# A nanobody against the helical face of a phage gp6-like connector protein

The nanobody covers a helical surface of a phage gp6-like head-tail connector protein from Candidatus Saccharibacteria. Aliphatic and aromatic side chains lie exposed there, interspersed with acidic groups and a few neutral polar ones.

Target: MNREEKIIKAIHDGRDIADKILKVNTMMALQSLITEIETYSDFVNQEFGDLDEFSEDPLDKYSELTFYCYMALEEKTDHLEYYAEHPEEISQGVSNFLNYLDSRKWL

Starting nanobody: QVQLQESGGGLVQPGGSLRLSCAASGSISSMLFMGWYRQPPGKQREWVATIIKQGNKFYADSVKGRFAISRDNAKNTVYLQMNDLKPEDTAVYYCNALEDVRLSWGQGTQVTVSS

This is the structural model for those sequences.
């Protein structure tokens, strides 16, 4: 998989996950996403990760996709009852993840 | 559900250092992430640092270069090394952890940076 294909996959899969986090409203449904989220995180870490370096390489900025994904999951989990009762409200965590994804699709 | 216990807070002068610990009641090797948050007096809780299962580390801009998150899986403990502390770092520091979809929070430890 070349660089462009890796970026396209990371953005596409990230948006799919963000949409799923947004739409689920039970702990059981959210738990069913965990394997997919871990697979995404492993892909991002393997292809773009630099665990202990600060870098100006544009590809290193894609490693933050895992952080935004996990923060979206954290906020949804922490407030699951609220979002289940207010399905039209986009959580700040999902919004931040979507915004980060959008900012990276041009690179 | 895992239980989390913070320790290591205290009073320190500006420029000083502290190391916070977050001890878990069970294995931390399976957690998706563990992180640190802080709540300054009269303000909302804010994110500080996160370590994910894969080992990547992430920091808020306000603490980059001064704070370091780490973990010791054998001791089931996550650490926050805080260097070059500033008065604005004064807060109650909380750790959290996500195991599957079970988010756990510690009780918090007070850090006060004052001359």
């Amino acid at each position: 998989m070349n660089r462009e294909e890796k970026i396209i996959k990371a953005i596409h899969d990230g948006r799919d996950i963000a949409d799923k986090i947004l739409k689920v409203n039970t702990m059981m449904a959210l738990q069913s996403l965990i394997t997919e989220i871990e697979t995404y995180s492993d892909f991002v870490n393997q292809e773009f990760g630099d665990l202990d370096e600060f870098s100006e390489d544009p590809l290193d900025k894609y490693s933050e996709l895992t952080f935004y994904c996990y923060m979206a999951l954290e906020e949804k989990t922490d407030h699951l009852e609220y979002y289940a009762e207010h399905p039209e409200e986009i959580s700040q965590g999902v919004s931040n993840f979507l915004n980060y994804l959008d900012s990276r699709k041009w690179l | 559900q895992v239980q989390l216990q913070e320790s290591g807070g205290g009073l320190v002068q500006p420029g000083g250092s502290l190391r916070l610990s977050c001890a878990a009641s069970g294995s931390i090797s399976s957690m998706l992430f563990m992180g640190w948050y802080r709540q300054p007096p009269g303000k909302q809780r804010e994110w500080v640092a996160t370590i994910i299962k894969q080992g990547n580390k992430f920091y808020a801009d306000s603490v980059k270069g001064r704070f370091a998150i780490s973990r010791d899986n054998a001791k089931n403990t996550v650490y926050l090394q805080m260097n070059d502390l500033k008065p604005e770092d004064t807060a109650v520091y909380y750790c959290n952890a996500l195991e599957d979809v079970r988010l756990s929070w510690g009780q918090g430890t007070q850090v006060t940076v004052s001359s």

On the target, one helical stretch runs from M27 to N45 and another from E64 to D78. The binder's CDR1 sits over I34, E38, Y70 and E74. Its CDR2 reaches S41, N45 and the region around F67, while CDR3 extends from M27 across to D78. Numbering is sequential along each chain and follows no antibody scheme.

All structures and binding effects here are model predictions, not experimental findings. Each step edits the binder and is compared with the incumbent, the best design so far.

## 1. F58L

F58L, in CDR2, is predicted to impair binding. The starting phenylalanine rests against the target's E64 and F67. Leucine is still hydrophobic, though smaller and branched, but the variant cannot be placed reliably on the target, so its contacts offer no explanation. The starting design remains the incumbent.

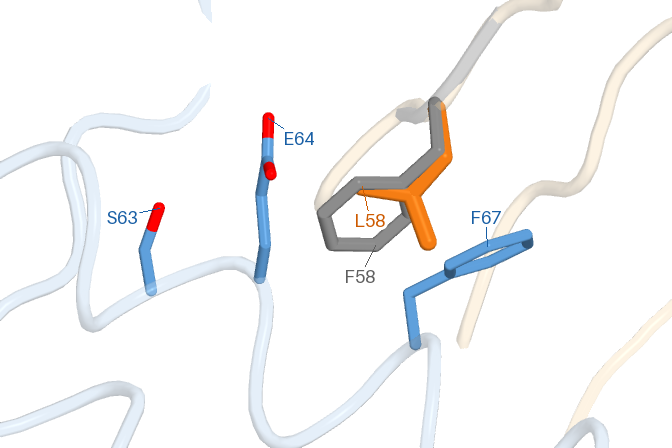
F58L laid onto the earlier design's pose, with the old side chain in gray, the new one in orange and target residues S63, E64 and F67 in blue. Each close-up shows one of several predicted models, with close polar atoms joined by dashes; the text goes by what most predictions agree on, which may be fewer bonds.

## 2. F58M

With F58M, predicted affinity is essentially unchanged. Methionine reaches the same target residues, E64 and F67, and the binder's W47 picks up a contact with the target's M71. An aromatic ring seems dispensable here if a flexible chain can cover the same surface. With no clear gain, F58 stays.

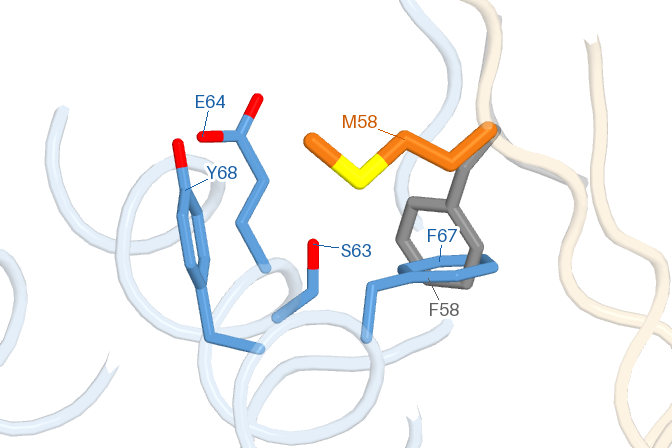
F58M beside target residues S63, E64, F67 and Y68.

## 3. Q54K

Q54K, also in CDR2, is predicted to weaken binding. The glutamine hydrogen-bonds to the target's S41 and D42 and lies against N45. A lysine might look attractive near an aspartate, but the modelled complex is too uncertain to show what it does. The edit is dropped.

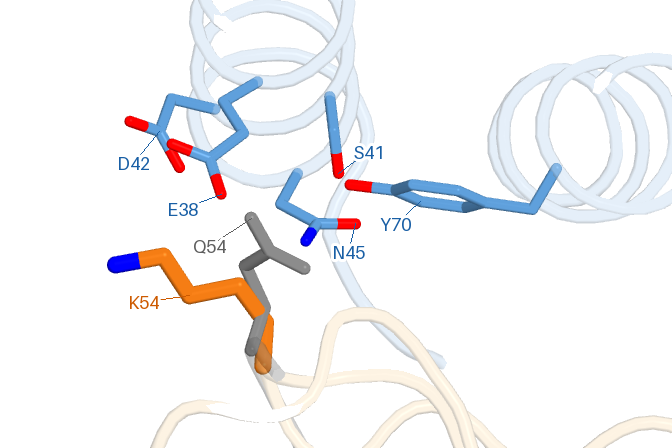
Q54K with target residues E38, S41, D42, N45 and Y70.

## 4. F33K

Predicted affinity increases sharply with F33K in CDR1. The phenylalanine lies against the target's Y70 and E74. Lysine gives up Y70 but runs alongside E74 and forms a salt bridge with it. Elsewhere, the binder's W47 gains contact with the target's M71, and its L98 with E74.

The likely benefit is that a carboxylate covered by the binder now has a countercharge in place of a nonpolar ring. This variant becomes the incumbent.

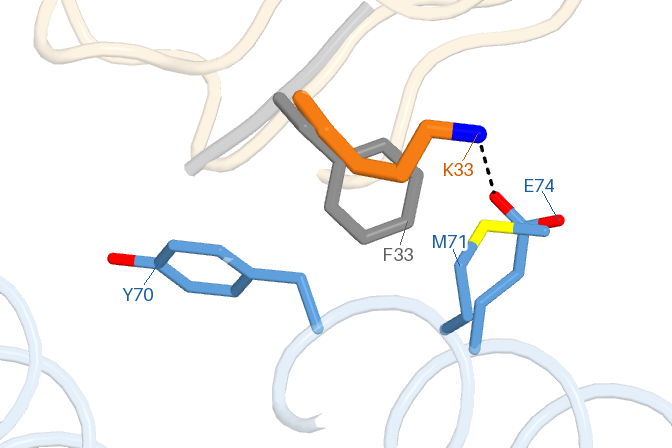
F33K near target residues Y70, M71 and E74.

## 5. L98T

L98T, in CDR3, is predicted to impair binding severely. Leucine contacts the target's L73 and E74, whereas the shorter, more polar threonine only grazes E74. Losing the hydrophobic cover over L73, right beside the salt-bridged glutamate, plausibly explains the cost. L98 is kept.

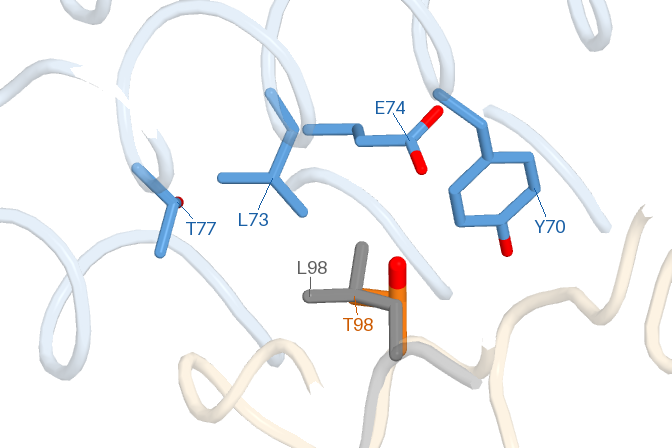
L98T with target residues Y70, L73, E74 and T77.

## 6. K33Y

K33Y is predicted to weaken binding greatly. Tyrosine spreads over the target's Y70, M71 and E74, and the binder's D100 gains a contact with the target's Q31, but the salt bridge is gone. Both aromatics tried here fare much worse than lysine, suggesting that pairing with E74 matters more than covering extra surface. The incumbent keeps K33.

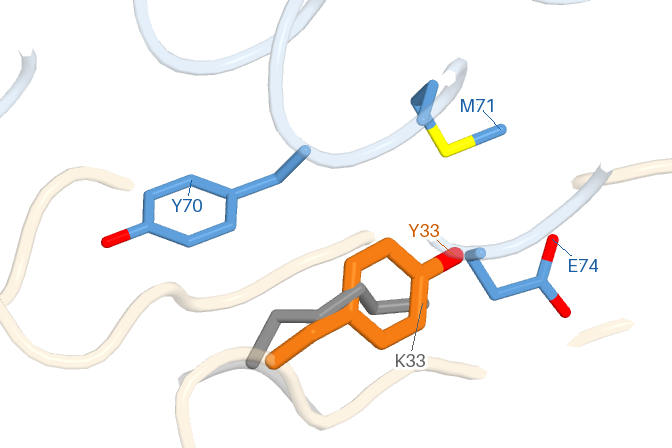
K33Y beside target residues Y70, M71 and E74.

## 7. L98F

With L98F, predicted affinity decreases steeply. Phenylalanine retains leucine's contacts with the target's L73 and E74 and adds T77, so the contacts alone do not explain the result. A broad, rigid ring may simply fit this space less comfortably than leucine does. The edit is not carried forward.

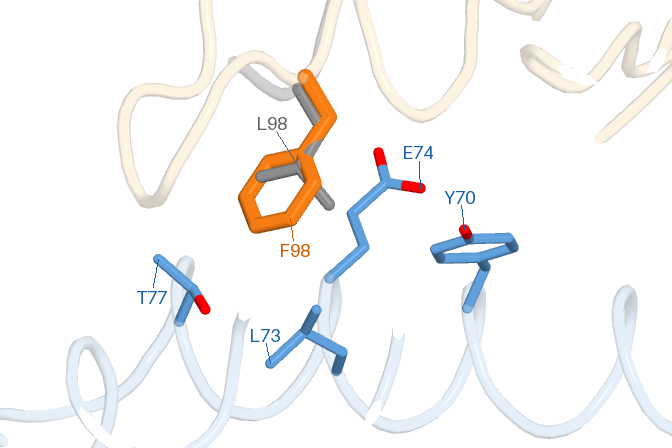
L98F against target residues Y70, L73, E74 and T77.

## 8. Q54V

Q54V leaves predicted binding about where it was. Valine stays against the target's N45 but cannot make glutamine's hydrogen bonds to S41 and D42. Those bonds apparently contribute little overall, perhaps because water serves the same groups equally well. Their loss alone is therefore unlikely to explain the lysine result in step 3. Q54 stays.

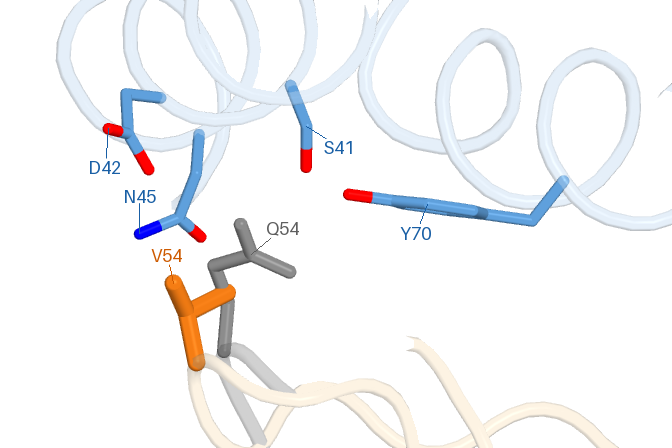
Q54V with target residues S41, D42, N45 and Y70.

## 9. D100G

D100G, in CDR3, is predicted to improve binding. The aspartate only brushes the target's Q31, I34 and L73, and glycine is just as marginal against I34 and L73. In CDR2, the binder's I52 gains a contact with the target's T66.

Local contacts explain little here. Removing an unpaired negative charge near a partly hydrophobic, generally acidic surface may help, as may glycine's freer backbone. The new incumbent carries F33K/D100G.

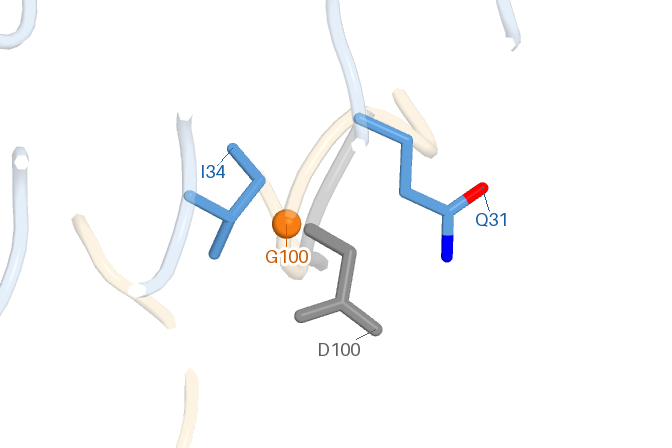
D100G near target residues Q31 and I34.

## 10. L103F

L103F, in CDR3, is predicted to impair binding markedly. Both side chains lie against the target's E74 and D78, while the binder's I52 loses its contact with T66 on the target. That hardly accounts for so large an effect, although the bulkier ring might shift how the nanobody sits. L103 is retained.

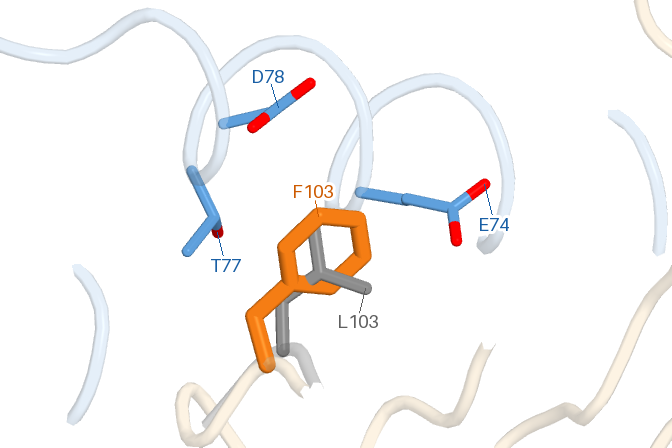
L103F beside target residues E74, T77 and D78.

## 11. I52L

Predicted affinity hardly moves with I52L in CDR2. Isoleucine touches the target's T66 and Y70, and leucine keeps only Y70. The binder's L32 gains the target's I34, and its N56 hydrogen-bonds to N45. Meanwhile, the binder's K33 loses the target's M71, and its Q54 loses both the N45 contact and a hydrogen bond to Y70. These small adjustments seem to balance, and I52 stays.

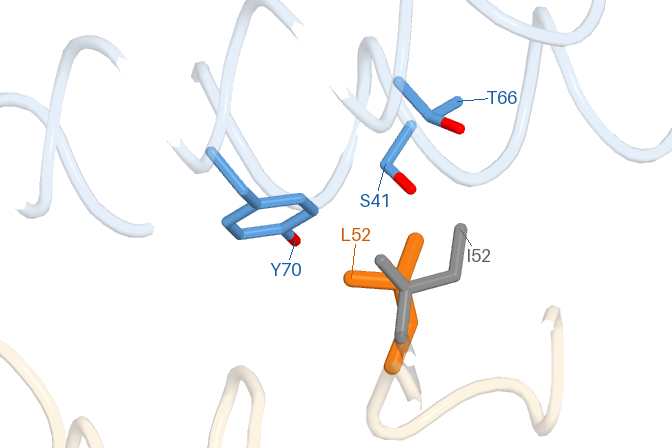
I52L with target residues S41, T66 and Y70.

## 12. I52Y

I52Y is predicted to weaken binding substantially. Tyrosine leaves the target's T66, lies against F67 and Y70, and hydrogen-bonds to the F67 backbone. The binder's L32 and N56 make the same gains as in step 11, but its K33 loses the target's M71, its T50 loses F67, and its Q54 loses the bond to Y70.

Since leucine also gives up T66 and is tolerated, the ring's bulk is the likelier problem. The incumbent stands.

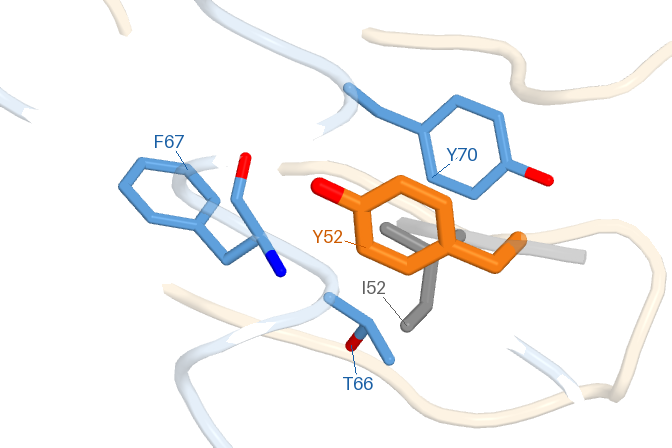
I52Y against target residues T66, F67 and Y70.

## 13. F58D

F58D has no appreciable effect on predicted binding. Aspartate keeps phenylalanine's contact with the target's F67 but not with E64. The binder's T50, I52 and Q54 gain contacts with the target's M71, F67 and Y70, respectively, which may compensate. Even a short acidic residue is tolerated here, though it is not adopted.

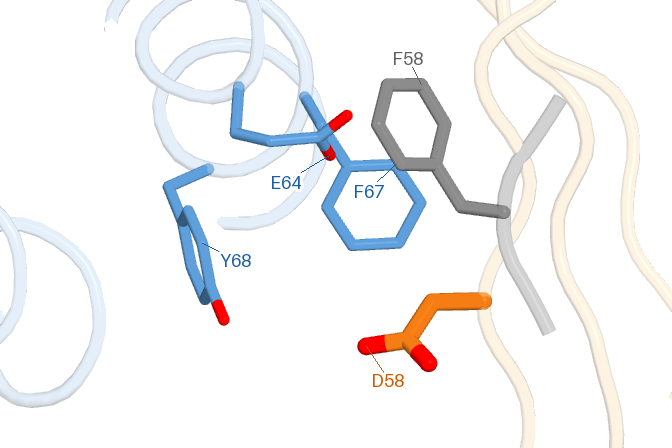
F58D near target residues E64, F67 and Y68.

## 14. F58R

With F58R, predicted affinity stays about level. Arginine lies against the target's F67 and forms a salt bridge with E64, while the binder's T50 and I52 gain the target's M71 and F67, respectively.

Opposite charges fare alike at this position, so it may be exposed enough for water to screen them. That tolerance leaves the leucine result in step 1 unexplained. F58 stays.

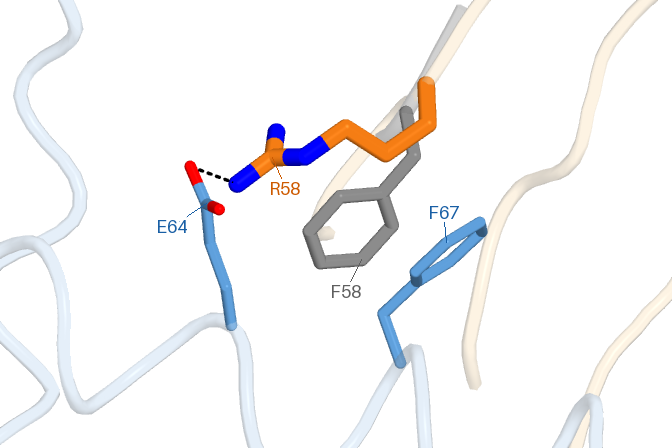
F58R with target residues E64 and F67.

## 15. L32W

L32W, in CDR1, is predicted to strengthen binding. In the incumbent, leucine touches the target's E38 and Y70. Tryptophan keeps both and extends to I34, I37 and L73. The binder's K33 also gains contact with the target's Y70, while its Q54 loses a hydrogen bond to that residue.

The broad indole appears well suited to a hydrophobic patch spanning both helical stretches. The incumbent now carries L32W/F33K/D100G.

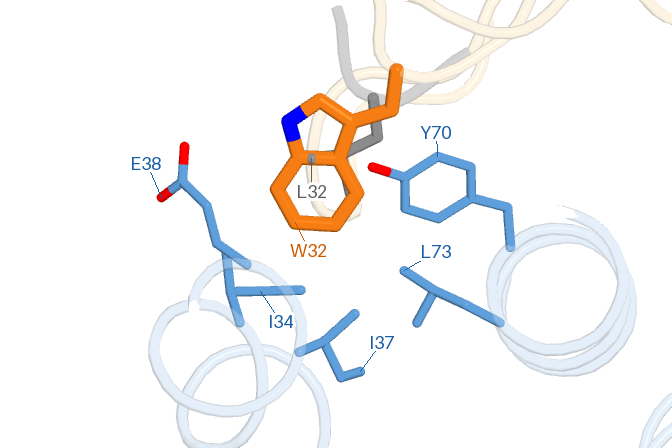
L32W against target residues I34, I37, E38, Y70 and L73.

## 16. L98V

Predicted affinity decreases with L98V. Valine keeps the target's E74 but falls short of L73, and the binder's W105 loses its hydrogen bond and packing with the target's D78. Threonine and valine both miss L73, while phenylalanine reaches it and still does poorly. The site seems to need leucine's reach without extra bulk, and L98 is kept.

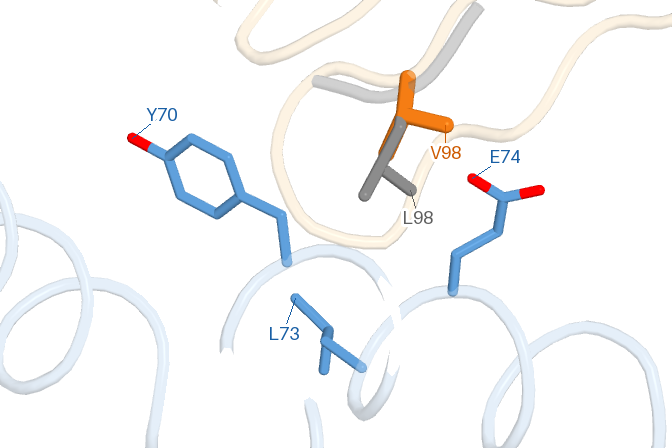
L98V beside target residues Y70, L73 and E74.

## 17. W32V

W32V is predicted to impair binding heavily. Valine holds on to the target's E38 and Y70 but uncovers I34, I37 and L73. The binder's K33 loses the target's Y70, its I52 loses T66, and its W105 loses the bond to D78.

Hydrogen bonds form from the binder's Q54 to the target's S41 and D42, and from its N56 to N45, but they apparently cannot replace the buried hydrophobic surface. W32 stays.

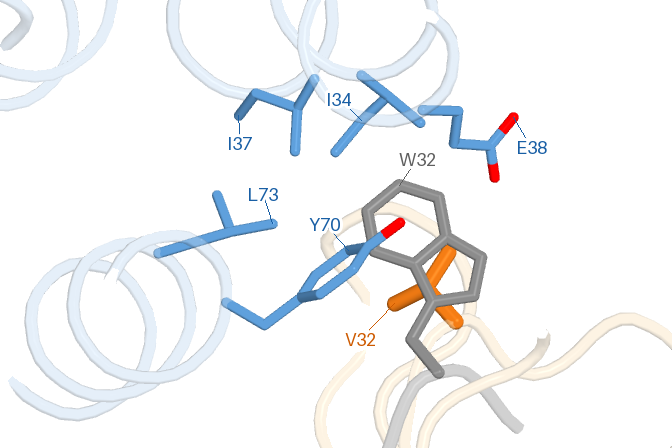
W32V with target residues I34, I37, E38, Y70 and L73.

## 18. V101S

V101S, in CDR3, makes little difference to predicted binding. Valine contacts the target's M27, L30, Q31 and I34, while the smaller, polar serine keeps only I34. This end of the patch seems to contribute less than its contacts would suggest. The incumbent is unchanged.

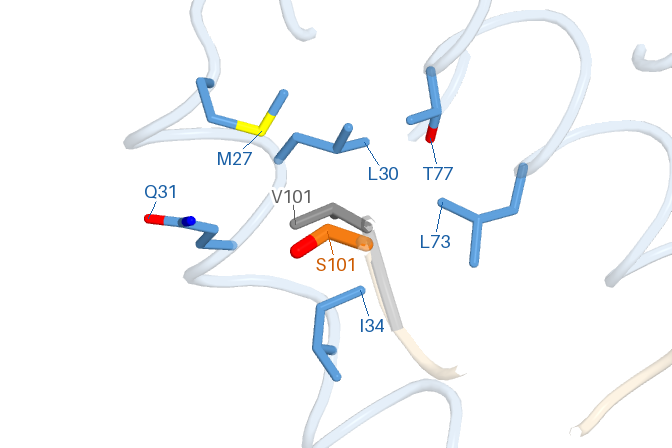
V101S near target residues M27, L30, Q31, I34, L73 and T77.

## The best design and what the target favors

The best design carries L32W/F33K/D100G. Its predicted affinity is far higher than that of the starting nanobody, and its interface is modelled with confidence.

Final nanobody: QVQLQESGGGLVQPGGSLRLSCAASGSISSMWKMGWYRQPPGKQREWVATIIKQGNKFYADSVKGRFAISRDNAKNTVYLQMNDLKPEDTAVYYCNALEGVRLSWGQGTQVTVSS

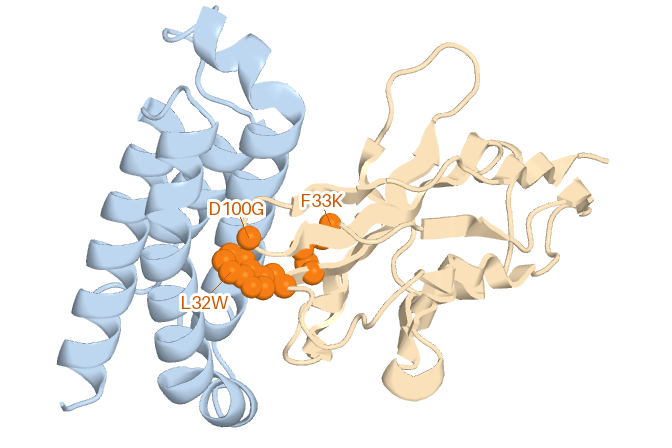
The whole final complex, with the target in pale blue, the binder in pale orange and side chains that differ from the start as orange spheres.

The predictions favor a binder anchored by neighboring CDR1 residues. Position 32 wants a large hydrophobic side chain, with tryptophan the best tried, to cover the target's I34, I37, Y70 and L73. Position 33 wants lysine to pair with the target's E74, which also takes hydrogen bonds from the binder's Y37 and N96. Nearby, the binder's R45 and W105 engage the target's D78, and its W47 rests on F67 and M71, though none of these supporting residues was varied.

Around this core, fit appears to matter more than size. The predictions favor leucine at binder positions 98 and 103, isoleucine or leucine at 52, and glycine over aspartate at 100. They disfavor the aromatics tried at 33, 52, 98 and 103, and valine at 32 or either valine or threonine at 98.

Binder positions 54, 58 and 101 allow more freedom, although lysine at 54 and leucine at 58 are best avoided. Extra polar bonds at these edges bring no clear predicted gain. The target chiefly favors a well-covered hydrophobic patch and a positive partner for its E74.